Scientist: What is the target, and where on it does the binder sit?

Colleague: It is a coiled-coil protein from Entamoeba histolytica, the parasite behind amoebic dysentery, and the sequence may be only one domain of it. The site is mostly helical, with some loop. Acids crowd one side: Asp27, Glu30, Asp34, Asp36 and Asp37. Leu4, Tyr16, Met18 and Met35 offer greasy or aromatic surface, and Lys14 adds a positive charge. The structures are models, and every effect on binding discussed here is a computed interface score, not a laboratory measurement.

Scientist: Here are the sequences we start from.
Target: MVGLSKADVRRTFKTYAMGKNVITVDDAYEMFRDMDDGFKKTIDEFKVDFEQFDENKDEVLDVEEVWKLYKHYYPDEEY
Starting binder: QNRKKLIRKLQRMLFRVLDKMKEEEGLSDEEYEEIKEEVKEIVSEFFEENEEVDLRTIYRFIEKLAEKLKELIREKLRRRNQ

Backbone model:
Amino acid sequence: MVGLSKADVRRTFKTYAMGKNVITVDDAYEMFRDMDDGFKKTIDEFKVDFEQFDENKDEVLDVEEVWKLYKHYYPDEEY
Amino acid sequence: QNRKKLIRKLQRMLFRVLDKMKEEEGLSDEEYEEIKEEVKEIVSEFFEENEEVDLRTIYRFIEKLAEKLKELIREKLRRRNQ
Repeated sequence: MVGLSKADVRRTFKTYAMGKNVITVDDAYEMFRDMDDGFKKTIDEFKVDFEQFDENKDEVLDVEEVWKLYKHYYPDEEY
Repeated sequence: QNRKKLIRKLQRMLFRVLDKMKEEEGLSDEEYEEIKEEVKEIVSEFFEENEEVDLRTIYRFIEKLAEKLKELIREKLRRRNQ
């Protein structure tokens, strides 16, 4: 369905984070919606998943946490 | 079919970058609409320069295309002050 490499996810993260080292829930939601035309989760459902990977509970994820969230959604893809 | 879908996807991604820049830089509505047309040109040129574009191609180049758009916006703002 999506099939992005870790490098592709990093480039996309950097774009949606506007060059910052962390991404907000709203920006990450837009990122996942754009990466996957079949992404059906609402912002509220996405926020629950986002928070599972927010280890510091500071309401942002770094790129490694986003990669883990990506793998959570697409566990059967080869990376 | 797939080409039109990929064009719309890339446009959407770059429009989101533009929306963020509008907020950060304080673009006027007129400047925003003008730059939206420039985004369409960036996308059109990308697809003309790359005969076989797939989803992976878009994600390979998204950072460079977004930076191109940001530079275009910043240059337009510099000219505004002249």
The binder is an 82-residue minibinder. Which parts of it touch the target?

Colleague: Its first and third helices. On helix 1, Lys5, Lys9, Arg12, Arg16 and Lys20 face the target's acids, while Met21 rests on the target's Met18. On helix 3, Tyr59 reaches Leu4, Asp8, Thr12 and Met35, Ile62 meets Thr15, Glu63 pairs with Lys14, and Lys70 lies against Met18.

Scientist: The first mutation is histidine in place of Arg16, on helix 1. The arginine lies against the target's Tyr16, Glu30 and Asp34, with salt bridges to both acids. What happens?

Colleague: The mutation is predicted to stabilize the complex, so the histidine design becomes the current lead. His16 rests on the target's Tyr16, Asp27 and Glu30 and hydrogen-bonds to Asp27. The binder's Met13 also gains contact with Tyr16, though Tyr59 loses a hydrogen bond to the backbone of Asp34. A likely reason is that histidine is both aromatic and polar, which suits a tyrosine with acids around it.

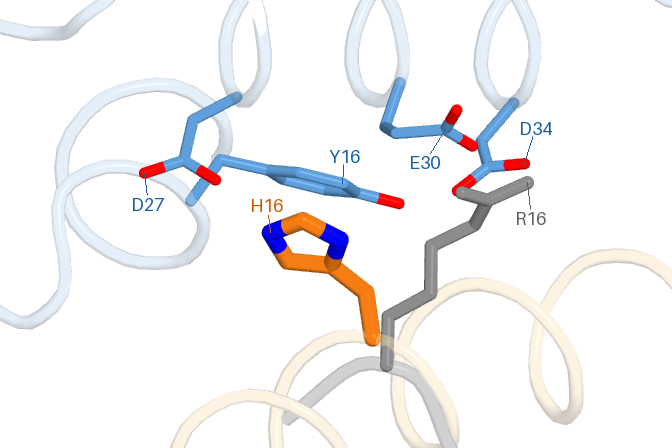
Close-up of histidine in place of Arg16, with the old side chain in gray, the new one in orange, and the target's Tyr16, Asp27, Glu30 and Asp34 in blue. The close-ups each come from a single predicted structure, whose polar contacts are dashed; the text follows the consensus of the predictions, so the two can differ.

Scientist: Next is arginine in place of Lys9, also on helix 1. The lysine hydrogen-bonds to the backbone of the target's Asp34 and forms a salt bridge with Asp37. Does one positive side chain do as well as another?

Colleague: Not by this prediction: the arginine version ranks lower, and the current lead keeps Lys9. Yet Arg9 holds the salt bridge to Asp37 and hydrogen-bonds to the backbone of both Asp34 and Met35, and Tyr59 regains its bond to the Asp34 backbone. The contacts don't explain the drop.

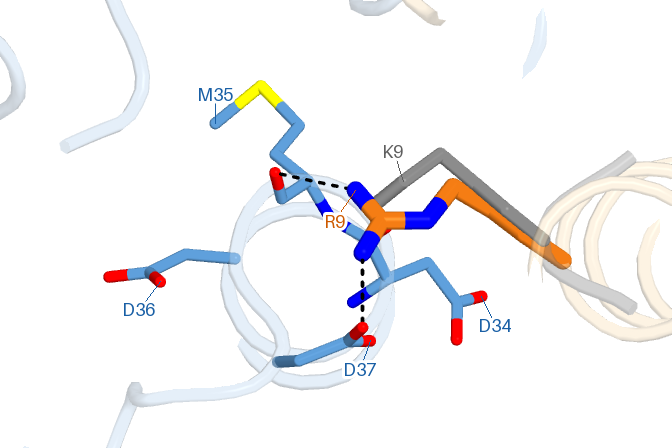
Close-up of arginine in place of Lys9, with the target's Asp34, Met35, Asp36 and Asp37.

Scientist: The same position then gets isoleucine in place of Lys9, giving up the charge that pairs with Asp37. How does that fare?

Colleague: It is predicted to diminish binding by a large margin, and Lys9 stays. Ile9 only grazes the target's Asp34, with the salt bridge and hydrogen bond both gone. Tyr59 picks up a hydrogen bond to the backbone of Met35, evidently not enough to compensate. An uncharged, greasy side chain probably has little to offer this acidic patch.

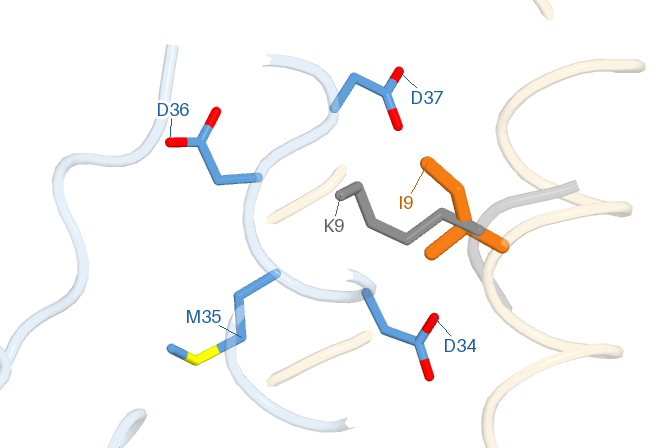
Close-up of isoleucine in place of Lys9, with the target's Asp34, Met35, Asp36 and Asp37.

Scientist: Now to helix 3, with aspartate in place of Ala66. The alanine makes only slight contact with the target's Thr15. Does a charge there matter?

Colleague: A great deal, it seems. The mutation ranks far lower, and the current lead is unchanged. The model gives no trustworthy placement for the variant, so its contacts can't be read. Perhaps a larger, charged side chain is poorly tolerated where a small, nonpolar one sits.

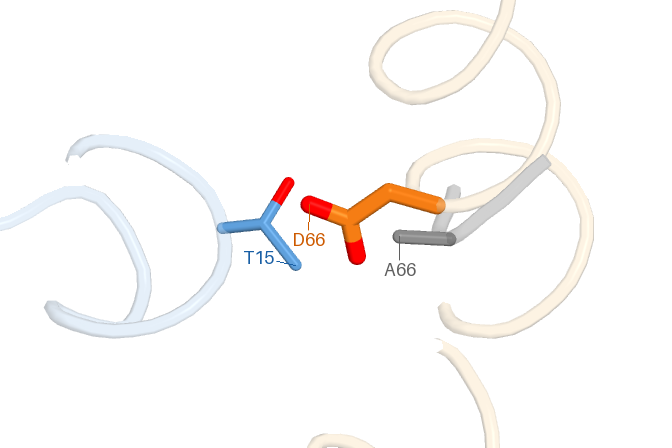
Close-up of aspartate in place of Ala66, with the target's Thr15.

Scientist: Back on helix 1, the step is aspartate in place of Arg12. In the current lead, that arginine lightly touches the target's Asp34 and Asp37. What does reversing its charge do?

Colleague: It is predicted to destabilize the complex, so Arg12 remains. Asp12 keeps a faint contact with Asp34, and His16 loses its hydrogen bond to Asp27. The plain inference is repulsion: a negative side chain now faces negative ones.

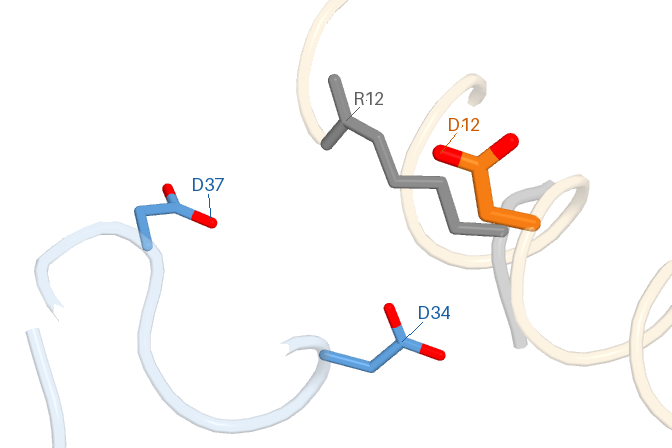
Close-up of aspartate in place of Arg12, with the target's Asp34 and Asp37.

Scientist: The next mutation is lysine in place of Tyr59, on helix 3. The tyrosine side chain nestles among the target's Leu4, Asp8, Thr12 and Met35, while the residue's own backbone hydrogen-bonds to Arg11. Can lysine stand in?

Colleague: Lysine ranks far lower here, and Tyr59 is kept. No reliable pose comes out for the variant, so there are no new contacts to compare. Lysine does bring a charge that might suit Asp8, but it lacks the aromatic ring, which is probably the better partner for Leu4 and Met35.

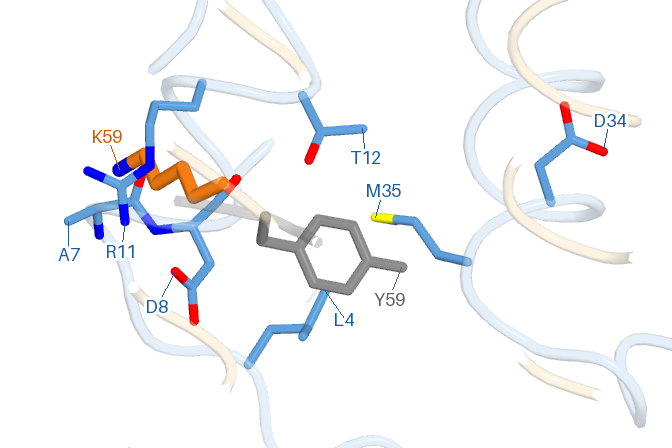
Close-up of lysine in place of Tyr59, the variant laid onto the earlier design's pose, with the target's Leu4, Ala7, Asp8, Arg11, Thr12, Asp34 and Met35.

Scientist: This step makes two mutations on helix 3: isoleucine in place of Leu55 and histidine in place of Arg56. The leucine brushes the target's Val2, and the arginine brushes Gly3. What does the pair do?

Colleague: Together they are predicted to boost binding, and both enter the current lead. Ile55 has no steady contact with the target, while His56 lightly touches Gly3 and Asp8. Such slight changes don't account for the gain, and with both made at once, neither can be given the credit.

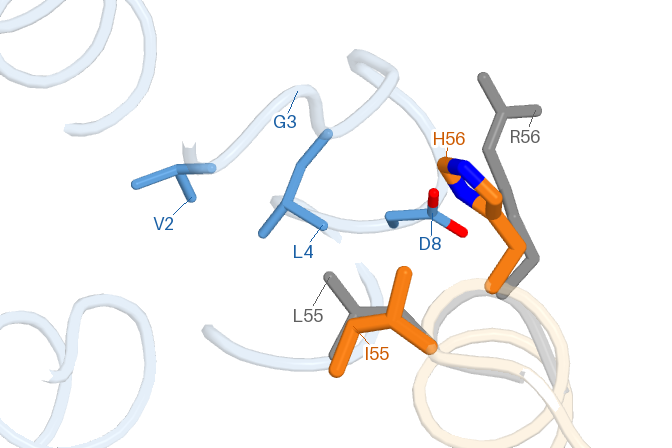
Close-up of isoleucine in place of Leu55 and histidine in place of Arg56, with the target's Val2, Gly3, Leu4 and Asp8.

Scientist: Then comes glutamine in place of Glu63. The glutamate lies against the target's Lys14. Glutamine is almost the same size but neutral, so does the charge count?

Colleague: Apparently so. The change is predicted to destabilize the complex severely, and Glu63 stays in the current lead. The variant's pose is too uncertain to show what Gln63 touches. Since size barely changes, the likeliest cause is the loss of a negative charge opposite a positive lysine.

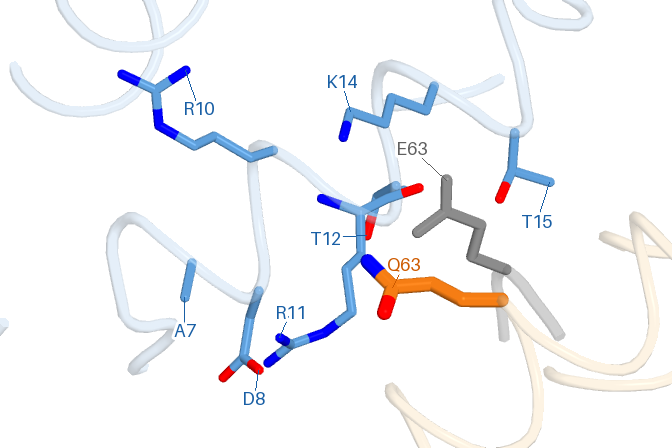
Close-up of glutamine in place of Glu63, the variant laid onto the earlier design's pose, with the target's Ala7, Asp8, Arg10, Arg11, Thr12, Lys14 and Thr15.

Scientist: On helix 1, tyrosine in place of Val17 is next. The valine sits against the target's Met18. Does a bigger, aromatic side chain gain anything?

Colleague: It gains contact but not rank: the variant falls far below the current lead, which keeps valine. Tyr17 touches both Thr15 and Met18, and Arg12 gains contact with Asp34. Meanwhile His16 loses contact with Asp27, and Lys70 comes away from Met18. The added bulk may be disturbing its neighbors.

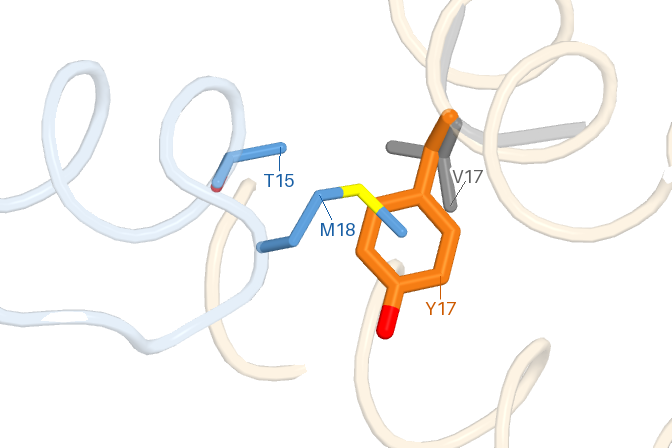
Close-up of tyrosine in place of Val17, with the target's Thr15 and Met18.

Scientist: Position 9 comes up again, with leucine in place of Lys9. In the current lead, the lysine hydrogen-bonds to the backbone of Asp34 and Met35 and pairs with Asp37. Is leucine any better suited than isoleucine?

Colleague: It also ranks lower, so Lys9 is retained. Leu9 makes only marginal contact with Asp34. Arg12 gains a hydrogen bond to that residue's backbone and packs against it, but Met13 loses its own contact there. As with isoleucine, the missing positive charge is the probable cause.

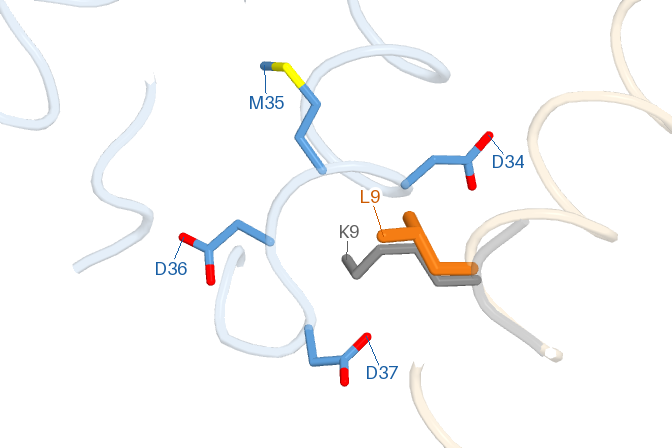
Close-up of leucine in place of Lys9, with the target's Asp34, Met35, Asp36 and Asp37.

Scientist: On helix 3, the step is leucine in place of Ile62. The isoleucine touches the target's Arg11 and Thr15. Both side chains are greasy and equal in size, so does the swap register?

Colleague: It does: leucine is predicted to stabilize the complex and joins the current lead. Leu62 keeps Thr15 but gives up Arg11. Elsewhere, Met13 gains contact with Met35, and His56 forms a hydrogen bond to Asp8. Those gains may contribute, though the leucine's own contacts don't explain the improvement.

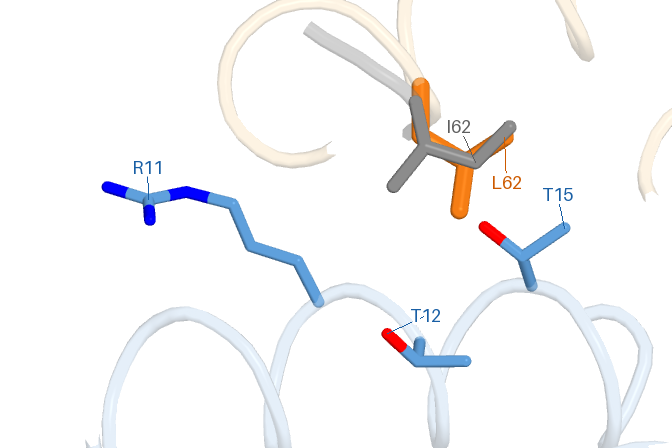
Close-up of leucine in place of Ile62, with the target's Arg11, Thr12 and Thr15.

Scientist: Another double follows: glutamate in place of Lys9 and glutamate in place of Lys70. Lys9 has its bonds to Asp34, Met35 and Asp37, and Lys70 lies along Met18. What do two charge reversals do?

Colleague: The pair is predicted to diminish binding strongly, and both lysines stay. Neither glutamate has a dependable modelled position. Repulsion between Glu9 and the target's acids is a reasonable suspicion, but the shares of the two mutations can't be separated.

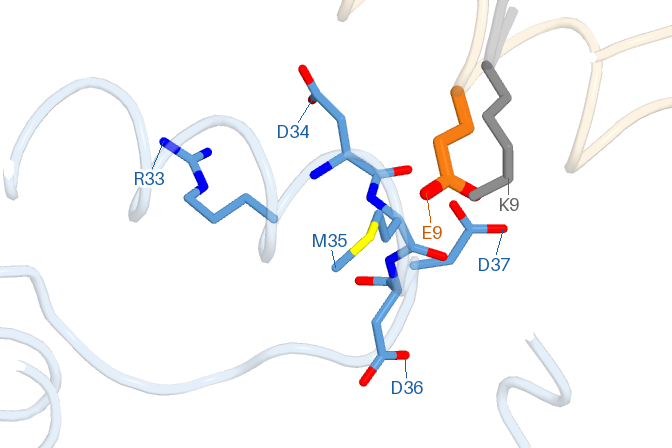
Close-up of glutamate in place of Lys9, the variant laid onto the earlier design's pose, with the target's Arg33, Asp34, Met35, Asp36 and Asp37.

Scientist: The next pair is lysine in place of Arg12 and phenylalanine in place of Lys70. Arg12 now forms salt bridges with Asp34 and Asp37, and Lys70 still rests on Met18. How does it come out?

Colleague: The double mutant ranks far lower, leaving the current lead as it is. The model doesn't settle on a credible pose, so the contacts are silent. Lys12 would keep the positive charge, but this step alone can't say which mutation does the harm.

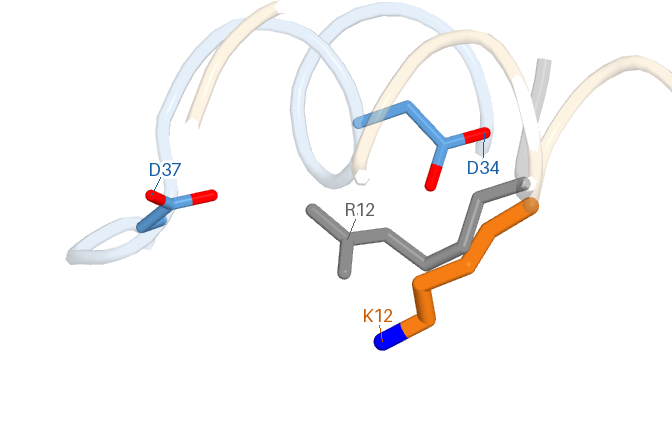
Close-up of lysine in place of Arg12, the variant laid onto the earlier design's pose, with the target's Asp34 and Asp37.

Scientist: Tyrosine in place of Met21 is the next mutation, on helix 1. The methionine packs against the target's Met18. Does an aromatic ring work there?

Colleague: It is predicted to destabilize the complex, and Met21 is kept. Tyr21 still contacts Met18, and His16 gains a hydrogen bond to Asp27, but Lys70 loses its place against Met18. A bulkier side chain may be crowding out the lysine.

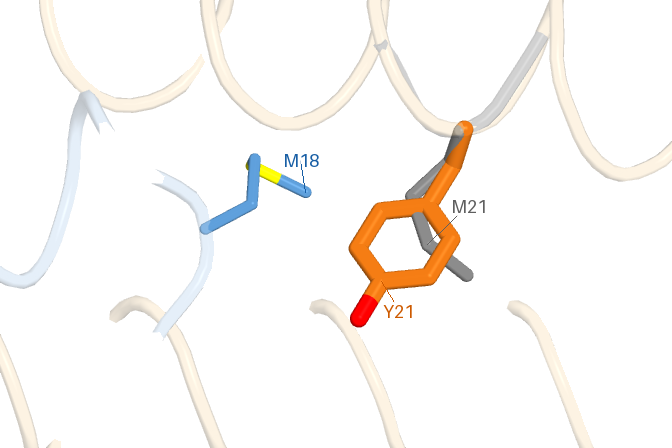
Close-up of tyrosine in place of Met21, with the target's Met18.

Scientist: Now phenylalanine in place of Lys70 is tried by itself, with Arg12 untouched. The lysine's contact is again Met18. What does that show?

Colleague: Phenylalanine alone ranks far lower, so Lys70 stays. It is therefore enough to cause a large drop without Lys12, whose own effect remains unknown. The result is puzzling, since an aromatic side chain might be expected to suit a methionine. With no solid pose for the variant, the reason stays open.

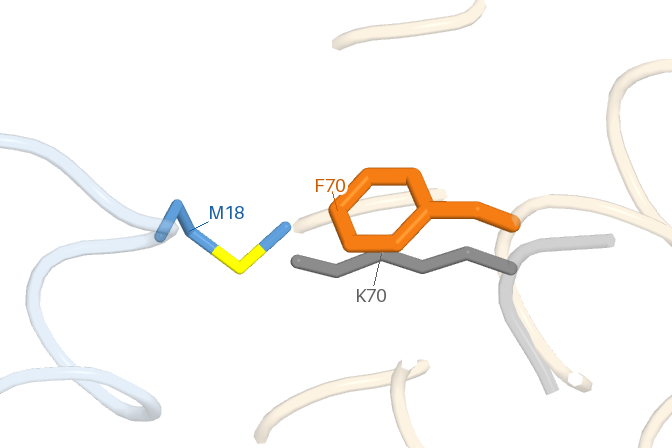
Close-up of phenylalanine in place of Lys70, the variant laid onto the earlier design's pose, with the target's Met18.

Scientist: Leucine in place of Lys9 returns, now in a lead that carries Leu62. The lysine still has its backbone hydrogen bonds to Asp34 and Met35 and its salt bridge to Asp37. Does the new background change the answer?

Colleague: Not the direction. The mutation is predicted to diminish binding, this time by a large margin, and Lys9 holds its place. Leu9 barely reaches Asp34. Arg12 gains a hydrogen bond to the Asp34 backbone, but Met13 loses contact with Asp34 and Tyr59 with Met35. Losing the charge again looks like the likeliest cause.

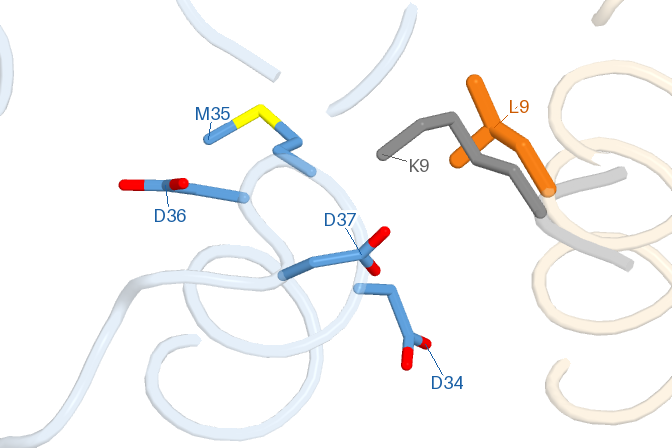
Close-up of leucine in place of Lys9, with the target's Asp34, Met35, Asp36 and Asp37.

Scientist: So which design stands as the overall best?

Colleague: The one with His16, Ile55, His56 and Leu62. It ranks far higher than the starting binder, and its interface is modelled with confidence, though whether it really binds is unknown.
Best design: QNRKKLIRKLQRMLFHVLDKMKEEEGLSDEEYEEIKEEVKEIVSEFFEENEEVDIHTIYRFLEKLAEKLKELIREKLRRRNQ

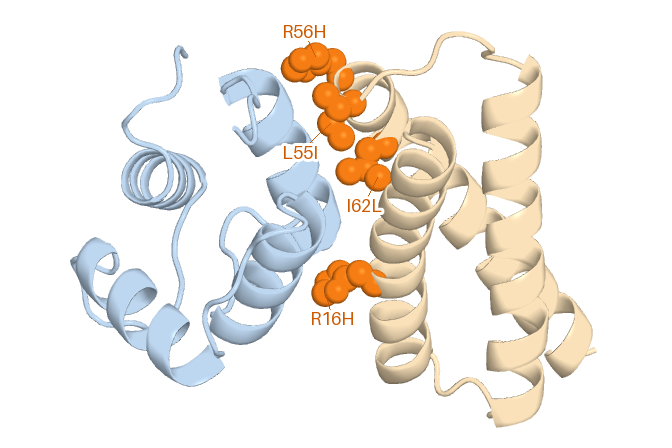
The whole final complex, with the target in pale blue, the binder in pale orange, and the side chains that differ from the start as orange spheres.

Scientist: What does this target want from a binder?

Colleague: The predictions favor positive charge toward the acids around Asp34 and Asp37. Lys9 is the firmest case, since arginine, isoleucine and leucine all rank lower there. Arg12 beats aspartate, while lysine at that position is never tested alone. At position 16, histidine beats arginine beside the target's Tyr16, Asp27 and Glu30.

Around Met18, the predictions favor keeping Val17, Met21 and Lys70. Tyrosine ranks lower at the first two, and phenylalanine does at the third, for reasons that remain unclear.

On helix 3, Tyr59 appears to matter for its ring among Leu4, Thr12 and Met35, and Glu63 for its negative charge opposite Lys14. Leucine is preferred over isoleucine at 62, facing Thr15, and small Ala66 over aspartate. Ile55 and His56 help as a pair, their separate effects unknown.

What to avoid, then, is greasy side chains at position 9, a negative charge at 12, loss of the negative charge at 63, and extra bulk at 17 or 21. Contacts are an imperfect guide, too: Arg9 keeps every bond Lys9 makes and still ranks lower.